Student: The target is a Single Cache domain-containing protein from Gemmatimonadota: MAAAVIAVVLVRATADRDAPQSEKARHIASLVDKAAGLIQEQGRAAAFAEFRKKGTMWFTGDIYIFADDMAGNVLLNPPSPQNEGKNAIDQKDANGKLLQRAMVELLKEKEAGWVDYMWPKPGQTKPSLKWSYVRRVNFDGIPGLVGAGFYPE

The starting minibinder is: MTSVEELLKDDPEGLRQFREFIAKAKAEGVDIEDAIVSFIFERGPFPGDPDELVAMFKKYVEEQEQ

A model of the two together, with the target as the first chain:
Amino acid sequence: MAAAVIAVVLVRATADRDAPQSEKARHIASLVDKAAGLIQEQGRAAAFAEFRKKGTMWFTGDIYIFADDMAGNVLLNPPSPQNEGKNAIDQKDANGKLLQRAMVELLKEKEAGWVDYMWPKPGQTKPSLKWSYVRRVNFDGIPGLVGAGFYPE
Amino acid sequence: MTSVEELLKDDPEGLRQFREFIAKAKAEGVDIEDAIVSFIFERGPFPGDPDELVAMFKKYVEEQEQ
């Protein structure tokens, strides 16, 4: 009981803090909703093939679509494809935050929501604050999540 | 204690890429522990406790500076 209560409080504190209201945030949320729609319409394999294409709406600069299953296995990470197929549920960001766990726990309670964490921009050595919108999806009947983020600076 | 060489054994360029990544971070004035976390995010996840992983990479960097 105490451990479950502590975990719920920590998830709420990390997931709901300072949810963004900017034009960038609205753009990212719209992009993630479109990504979820494409997965629903065309299935995982076809949608992921589109999400990997640089220079499209799905992958431009530091904006890209990512996807995990609900156990923390990385399914799609276009800038870092070597992550794919590995479990990241226990990884900590530069501030000690278990960011993948925060996403999974948020989506047990909500259809979609915002998570903030420290993550390097593609090609950078320095981690930066990133806000990501994540949404529940099904990958051919298997529950997971899809998301994208932005760096507010 | 698991070494950085053991963690990167299945990546034939992994150790060279790590050293280059750290050299870039130093040139840019980035905190080395933060850069190590970034490397782990880009090349990992690696097995083991995340705090111990960071400590192991940090020790490797310190030993190379001697």
């Amino acid at each position: 009981m105490a451990a479950a209560v502590i975990a719920v409080v920590l998830v709420r504190a990390t997931a709901d803090r300072d949810a963004p209201q900017s034009e960038k945030a609205r753009h990212i949320a719209s992009l993630v909703d479109k990504a979820a729609g494409l997965i629903q319409e065309q299935g995982r394999a076809a949608a992921f093939a589109e999400f990997r294409k640089k220079g499209t709406m799905w992958f431009t600069g530091d904006i890209y679509i990512f996807a995990d299953d609900m156990a923390g296995n990385v399914l799609l990470n276009p800038p870092s494809p070597q992550n794919e197929g590995k479990n990241a549920i226990d990884q900590k960001d530069a501030n000690g935050k278990l960011l993948q766990r925060a996403m999974v726990e948020l989506l047990k309670e909500k259809e979609a929501g915002w998570v903030d964490y420290m993550w390097p921009k593609p090609g950078q050595t320095k981690p930066s604050l990133k806000w990501s919108y994540v949404r529940r999806v099904n990958f051919d009947g298997i529950p997971g999540l899809v998301g994208a983020g932005f760096y507010p600076e | 204690m698991t070494s950085v060489e053991e963690l990167l054994k299945d990546d034939p360029e992994g150790l060279r890429q790590f050293r280059e990544f750290i050299a870039k971070a130093k040139a840019e004035g980035v905190d080395i522990e933060d850069a190590i976390v970034s490397f782990i995010f880009e090349r990992g996840p690696f097995p083991g406790d995340p705090d111990e992983l960071v400590a192991m990479f940090k020790k490797y960097v310190e030993e190379q500076e001697q």

All structures and binding outcomes here are computational predictions, not measurements.

Should the binder's Ser38→Glu mutant bind worse than the starting design, our reference?

Tutor: Yes, far worse, by prediction. Ser38, in helix 3, fits against the target's Pro120 and Thr125 and hydrogen-bonds to the Thr125 backbone. Glutamate yields no reliable complex, probably because it is too long for that space.

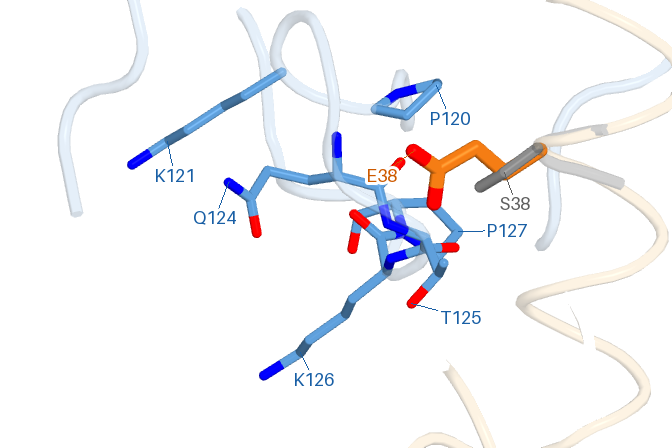
Ser38→Glu overlaid on the reference pose near the target's Pro120 and Thr125, with the old side chain gray, the new orange and target residues blue. Dashes in these pictures mark polar contacts in a single prediction; a bond that most other predictions lack is treated as absent in the text.

Student: How does Gly44→Arg compare?

Tutor: It is predicted to bind much more weakly. The backbone of Gly44, in the loop after helix 3, hydrogen-bonds to the target's Asn83. Arginine leaves the pose uncertain; this turn may need glycine's flexibility.

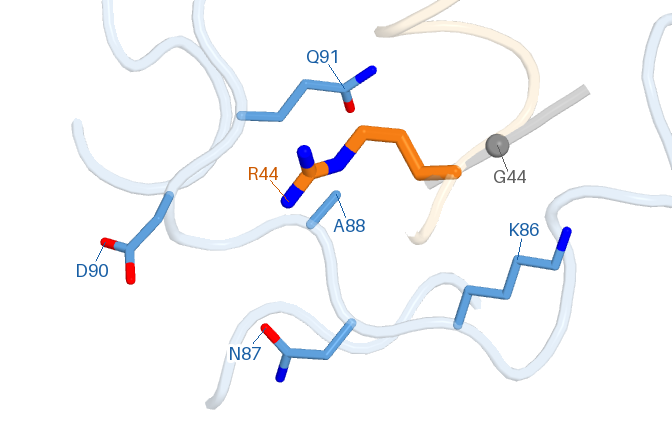
Gly44→Arg near the target's Lys86, Asn87 and Gln91.

Student: Phe21→Leu: stronger or weaker?

Tutor: Far weaker, in the model. Phe21, in helix 2, rests against the target's Thr125. Leucine gives no dependable placement, suggesting that the broad ring supplies packing a smaller hydrophobic group cannot.

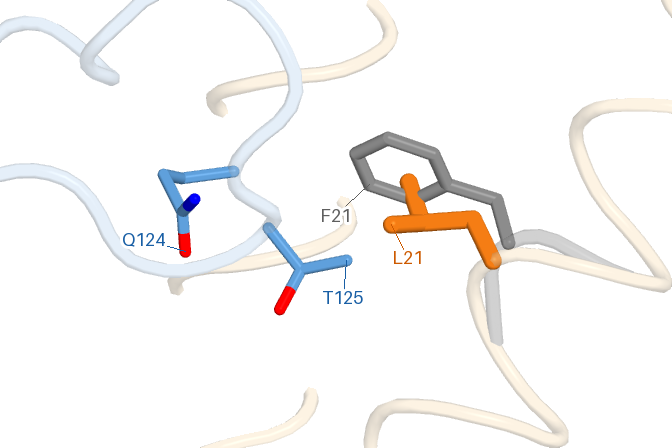
Phe21→Leu overlaid on the reference pose beside the target's Gln124 and Thr125.

Student: Will Glu42→Gln let the binder engage more strongly?

Tutor: Yes, it is predicted to. Glu42, in helix 3, uses its backbone to hydrogen-bond to the target's Gln82 and Asn83. Gln42 instead lies against Pro120 and bonds to the backbone of Gly123 and Gln124, while the binder's Phe41 also reaches Pro120. An amide can donate hydrogen bonds, unlike a charged carboxylate, which plausibly suits this loop. This mutant becomes the reference.

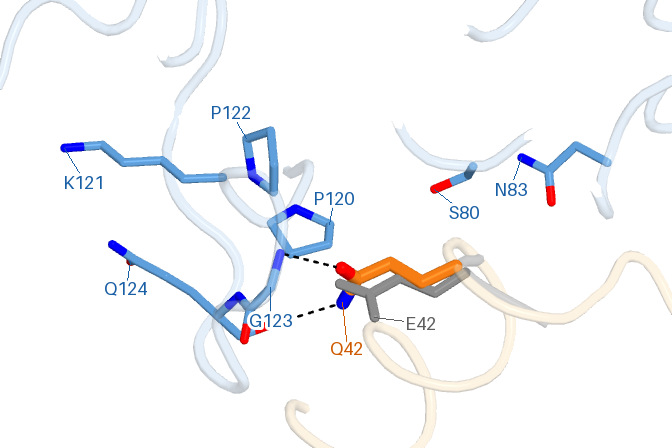
Glu42→Gln with the target's Asn83, Pro120, Gly123 and Gln124.

Student: Should Ser38→Gln bind worse than this new reference?

Tutor: Yes, far worse is the prediction. No convincing pose replaces serine's fit against the target's Pro120 and Thr125. Neutral glutamine fares like glutamate, pointing to size more than charge.

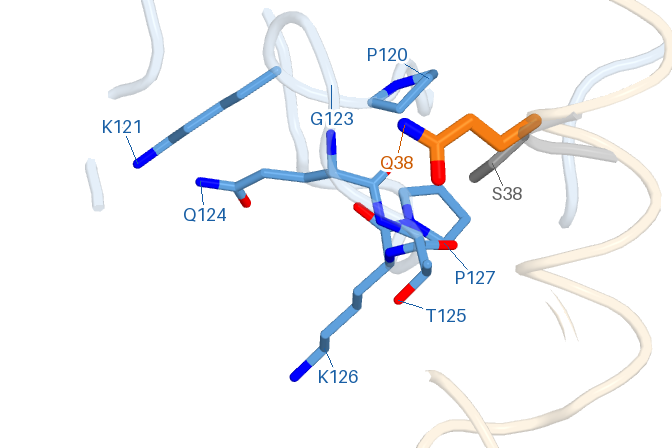
Ser38→Gln overlaid on the reference pose near the target's Pro120 and Thr125.

Student: Describe how Lys24→Ile binds.

Tutor: More weakly, according to the model. Both side chains touch the target's Thr125 from helix 2, but the binder's Val37 loses contact with the target's Ala94. Branched isoleucine may shift the binder's seating, though the link is unclear.

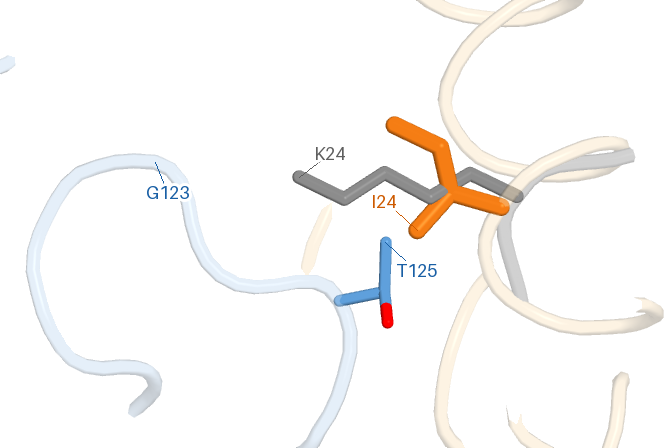
Lys24→Ile beside the target's Gly123 and Thr125.

Student: Is Val30→Tyr/Gly44→Ser stronger or weaker?

Tutor: Much weaker, as computed. Both sit in binder loops: Val30 leans on the target's Lys126, and Gly44 now only grazes Gln82, Asn83 and Lys86. The mutant has no trustworthy pose. Tyrosine's bulk or the loss of glycine could be responsible.

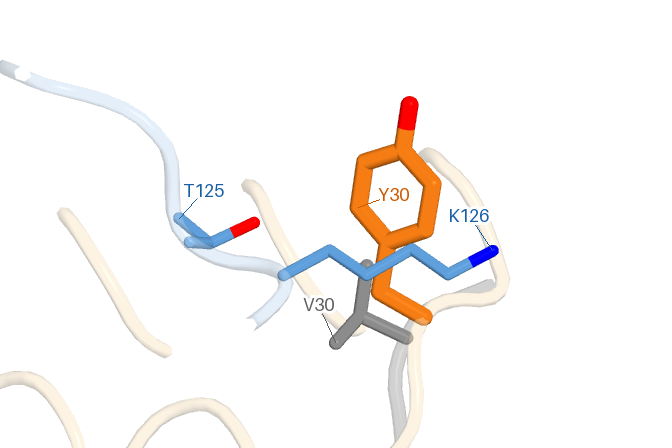
Val30→Tyr overlaid on the reference pose beside the target's Thr125 and Lys126.

Student: Will Ala25→Met strengthen binding?

Tutor: No, it should weaken it greatly. Ala25, in helix 2, sits against the target's Thr125, and with methionine the model finds no clear arrangement. There may be room for little more than a methyl group.

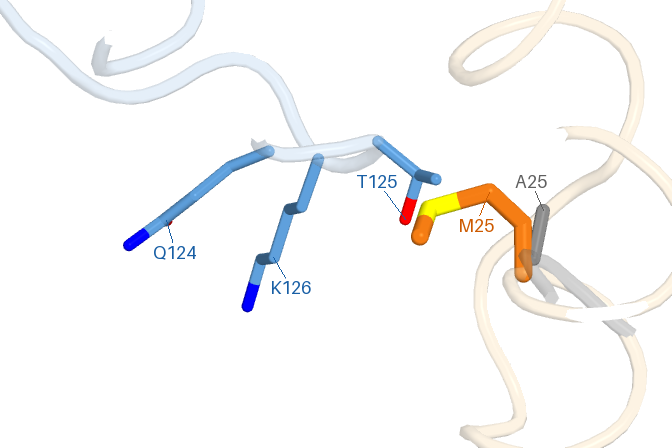
Ala25→Met overlaid on the reference pose near the target's Gln124, Thr125 and Lys126.

Student: Should Gln42→Asn/Arg43→Tyr bind worse?

Tutor: Yes, it is expected to be far worse. In helix 3, Gln42 bonds to the target's Gly123 and Gln124, and Arg43 touches Gln82. The mutant's placement is unreliable. Shorter asparagine might not reach the loop, but this pair cannot separate the two effects.

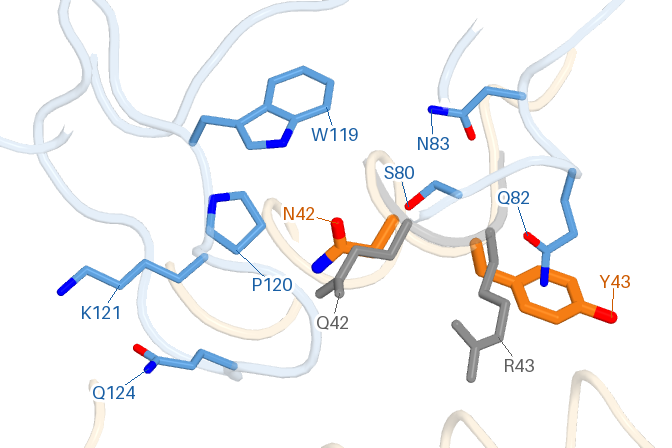
Gln42→Asn/Arg43→Tyr overlaid on the reference pose near the target's Gln82, Pro120 and Gln124.

Student: How does Ala35→Asp/Arg43→Tyr compare?

Tutor: Predicted binding is much weaker. Ala35, in helix 3, only brushes the target's Thr125, while Arg43 meets Gln82. No firm pose emerges. Burying aspartate's charge could be costly, although tyrosine's share is unknown.

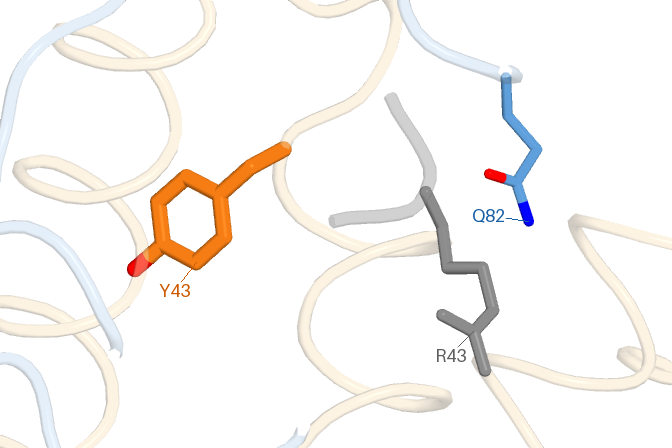
Arg43→Tyr overlaid on the reference pose beside the target's Gln82.

Student: Stronger or weaker for Ile40→Thr?

Tutor: Neither; the predictions are about equal. Either side chain at this helix 3 position makes only glancing contact with the target's Gln91, so polarity seems to matter little. The reference keeps Ile40.

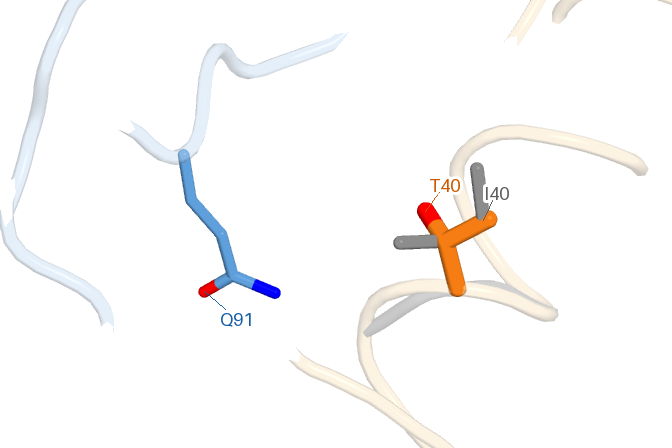
Ile40→Thr beside the target's Gln91.

Student: Will Val30→Ala engage the target more strongly?

Tutor: No, far less strongly in the model, with no well-defined complex. Alanine probably removes packing that valine provides against the target's Lys126, or within the binder itself.

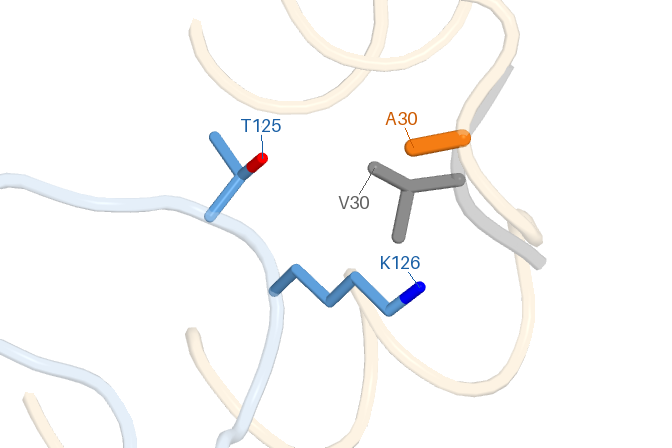
Val30→Ala beside the target's Thr125 and Lys126.

Student: Should Phe21→Gln/Arg43→Ser bind worse?

Tutor: Yes, the computed result is far worse. The binder's Phe21 and Arg43 contact the target's Thr125 and Gln82, respectively, and the mutant's pose is doubtful. Losing the ring may suffice, as with leucine, but serine could contribute.

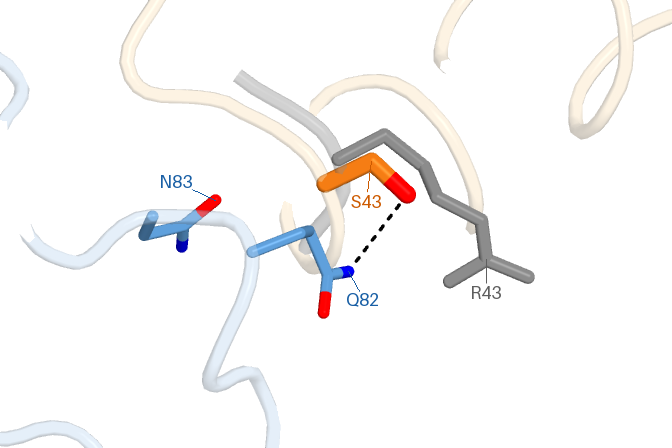
Arg43→Ser near the target's Gln82 and Asn83.

Student: Describe how Phe41→Gln/Glu65→Asp binds.

Tutor: It is predicted to bind more tightly. Phe41, in helix 3, contacts the target's Gln91, Lys92, Asp93, Leu99, Trp119 and Pro120. Gln41 retains only Trp119 and Pro120 of those, keeps the backbone bond to Asn83, and adds a hydrogen bond to the backbone of Met118, in a target strand. The binder's Ile40 gains a backbone bond to Gln91, while its Pro45 loses touch with that residue.

Position 65, in helix 4, has no lasting target contact either way. The new hydrogen bonds are thus the likelier explanation, though neither substitution is tested alone. Both enter the reference.

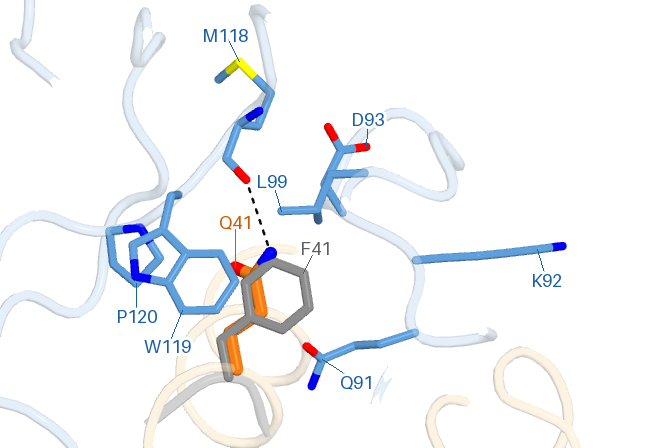
Phe41→Gln among the target's Gln91, Leu99, Met118, Trp119 and Pro120.

Student: Lys24→Arg: stronger or weaker?

Tutor: Far weaker, by prediction. Lys24 lies along the target's Thr125, and arginine produces no credible pose despite keeping the charge. With isoleucine also unfavorable, lysine's slender shape may matter, but the contacts do not explain so large a drop.

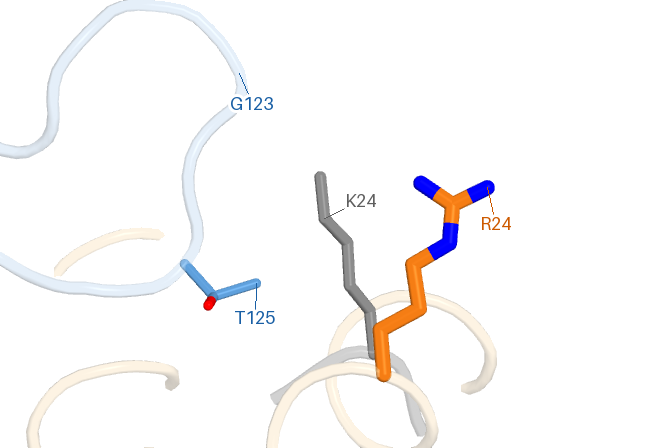
Lys24→Arg overlaid on the reference pose beside the target's Gly123 and Thr125.

Student: Will Phe21→Asp make the binder engage more strongly?

Tutor: No, much less strongly, the model suggests. Phe21 now covers the target's Gln124 as well as Thr125. Small, charged aspartate leaves the complex unresolved, again consistent with a need for the ring.

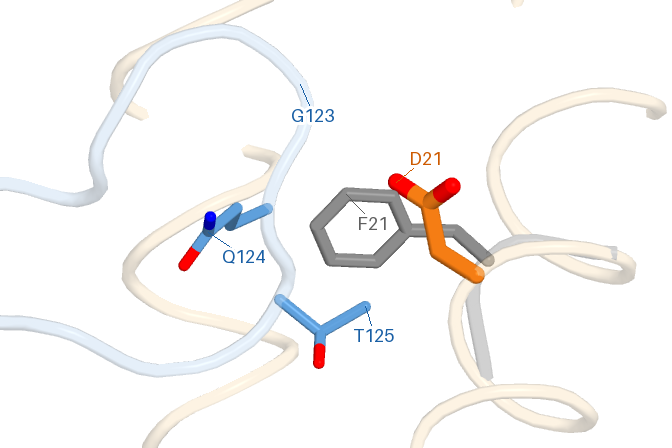
Phe21→Asp overlaid on the reference pose near the target's Gln124 and Thr125.

Student: Should Arg43→Tyr alone bind worse?

Tutor: No, it should bind about the same. Tyr43 keeps arginine's contact with the target's Gln82 and adds a backbone hydrogen bond to Lys86, while the binder's Phe21 loses Gln124. This casts suspicion on Gln42→Asn and Ala35→Asp in the earlier pairs, although the reference has since changed. Arg43 stays.

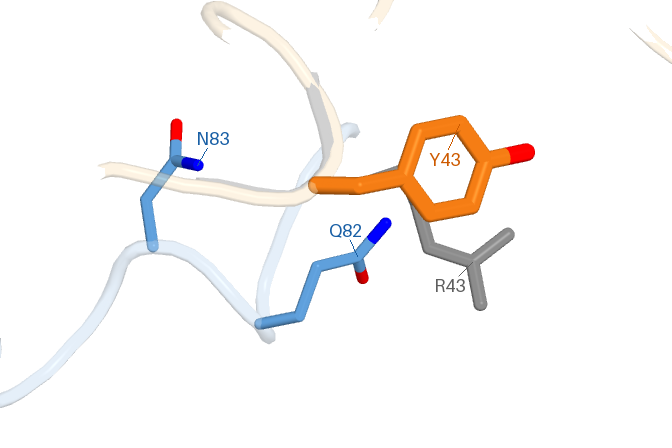
Arg43→Tyr beside the target's Gln82 and Asn83.

Student: How does Gly44→Thr compare?

Tutor: It is expected to bind far more weakly, with no settled pose. Gly44 only skims the target's Gln82, Asn83 and Lys86, so lost contacts explain little. Every replacement tried fares poorly, suggesting that the turn needs a backbone shape most accessible to glycine.

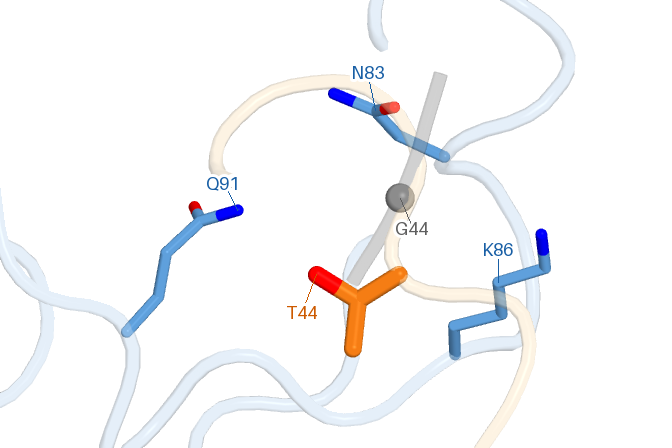
Gly44→Thr overlaid on the reference pose near the target's Asn83, Lys86 and Gln91.

Student: Which design is best overall?

Tutor: The one carrying Phe41→Gln/Glu42→Gln/Glu65→Asp, which has a confidently modelled interface and is predicted to bind far better than the start: MTSVEELLKDDPEGLRQFREFIAKAKAEGVDIEDAIVSFIQQRGPFPGDPDELVAMFKKYVEEQDQ

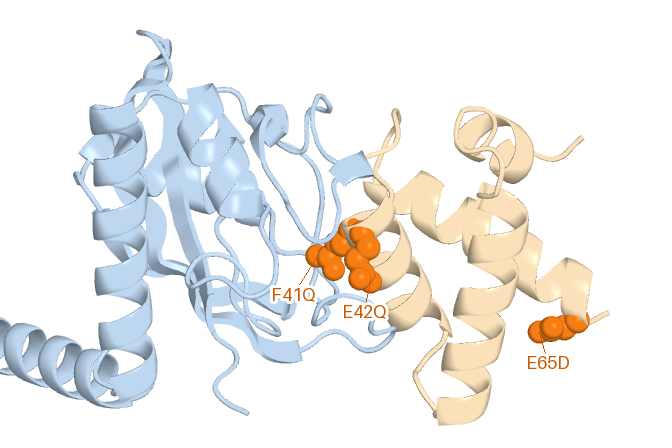
The final complex, with the target pale blue, the binder pale orange and the substituted side chains as orange spheres.

Student: What does this target want from a binder?

Tutor: The predictions favor a close fit around the target's loop from Pro120 to Pro127. On the binder, that means aromatic Phe21, slender Lys24, small Ala25 and Ser38 around the target's Thr125, and branched Val30 against its Lys126. They also favor amides that reach target backbone: Gln42 for Gly123 and Gln124, and probably Gln41 for Met118.

Other modelled contacts, never varied, join the binder's Glu28 to Thr125, Asp34 to Pro127, Val37 to Asp93 and Ala94, Pro45 to Asn83 and the nearby loop, and Pro50 and Asp51 to Lys92, the last through a salt bridge.

Binder positions 40 and 43 appear to tolerate some change. The predictions argue against enlarging positions 25 or 38, shrinking 21 or 30, and replacing Lys24 or Gly44.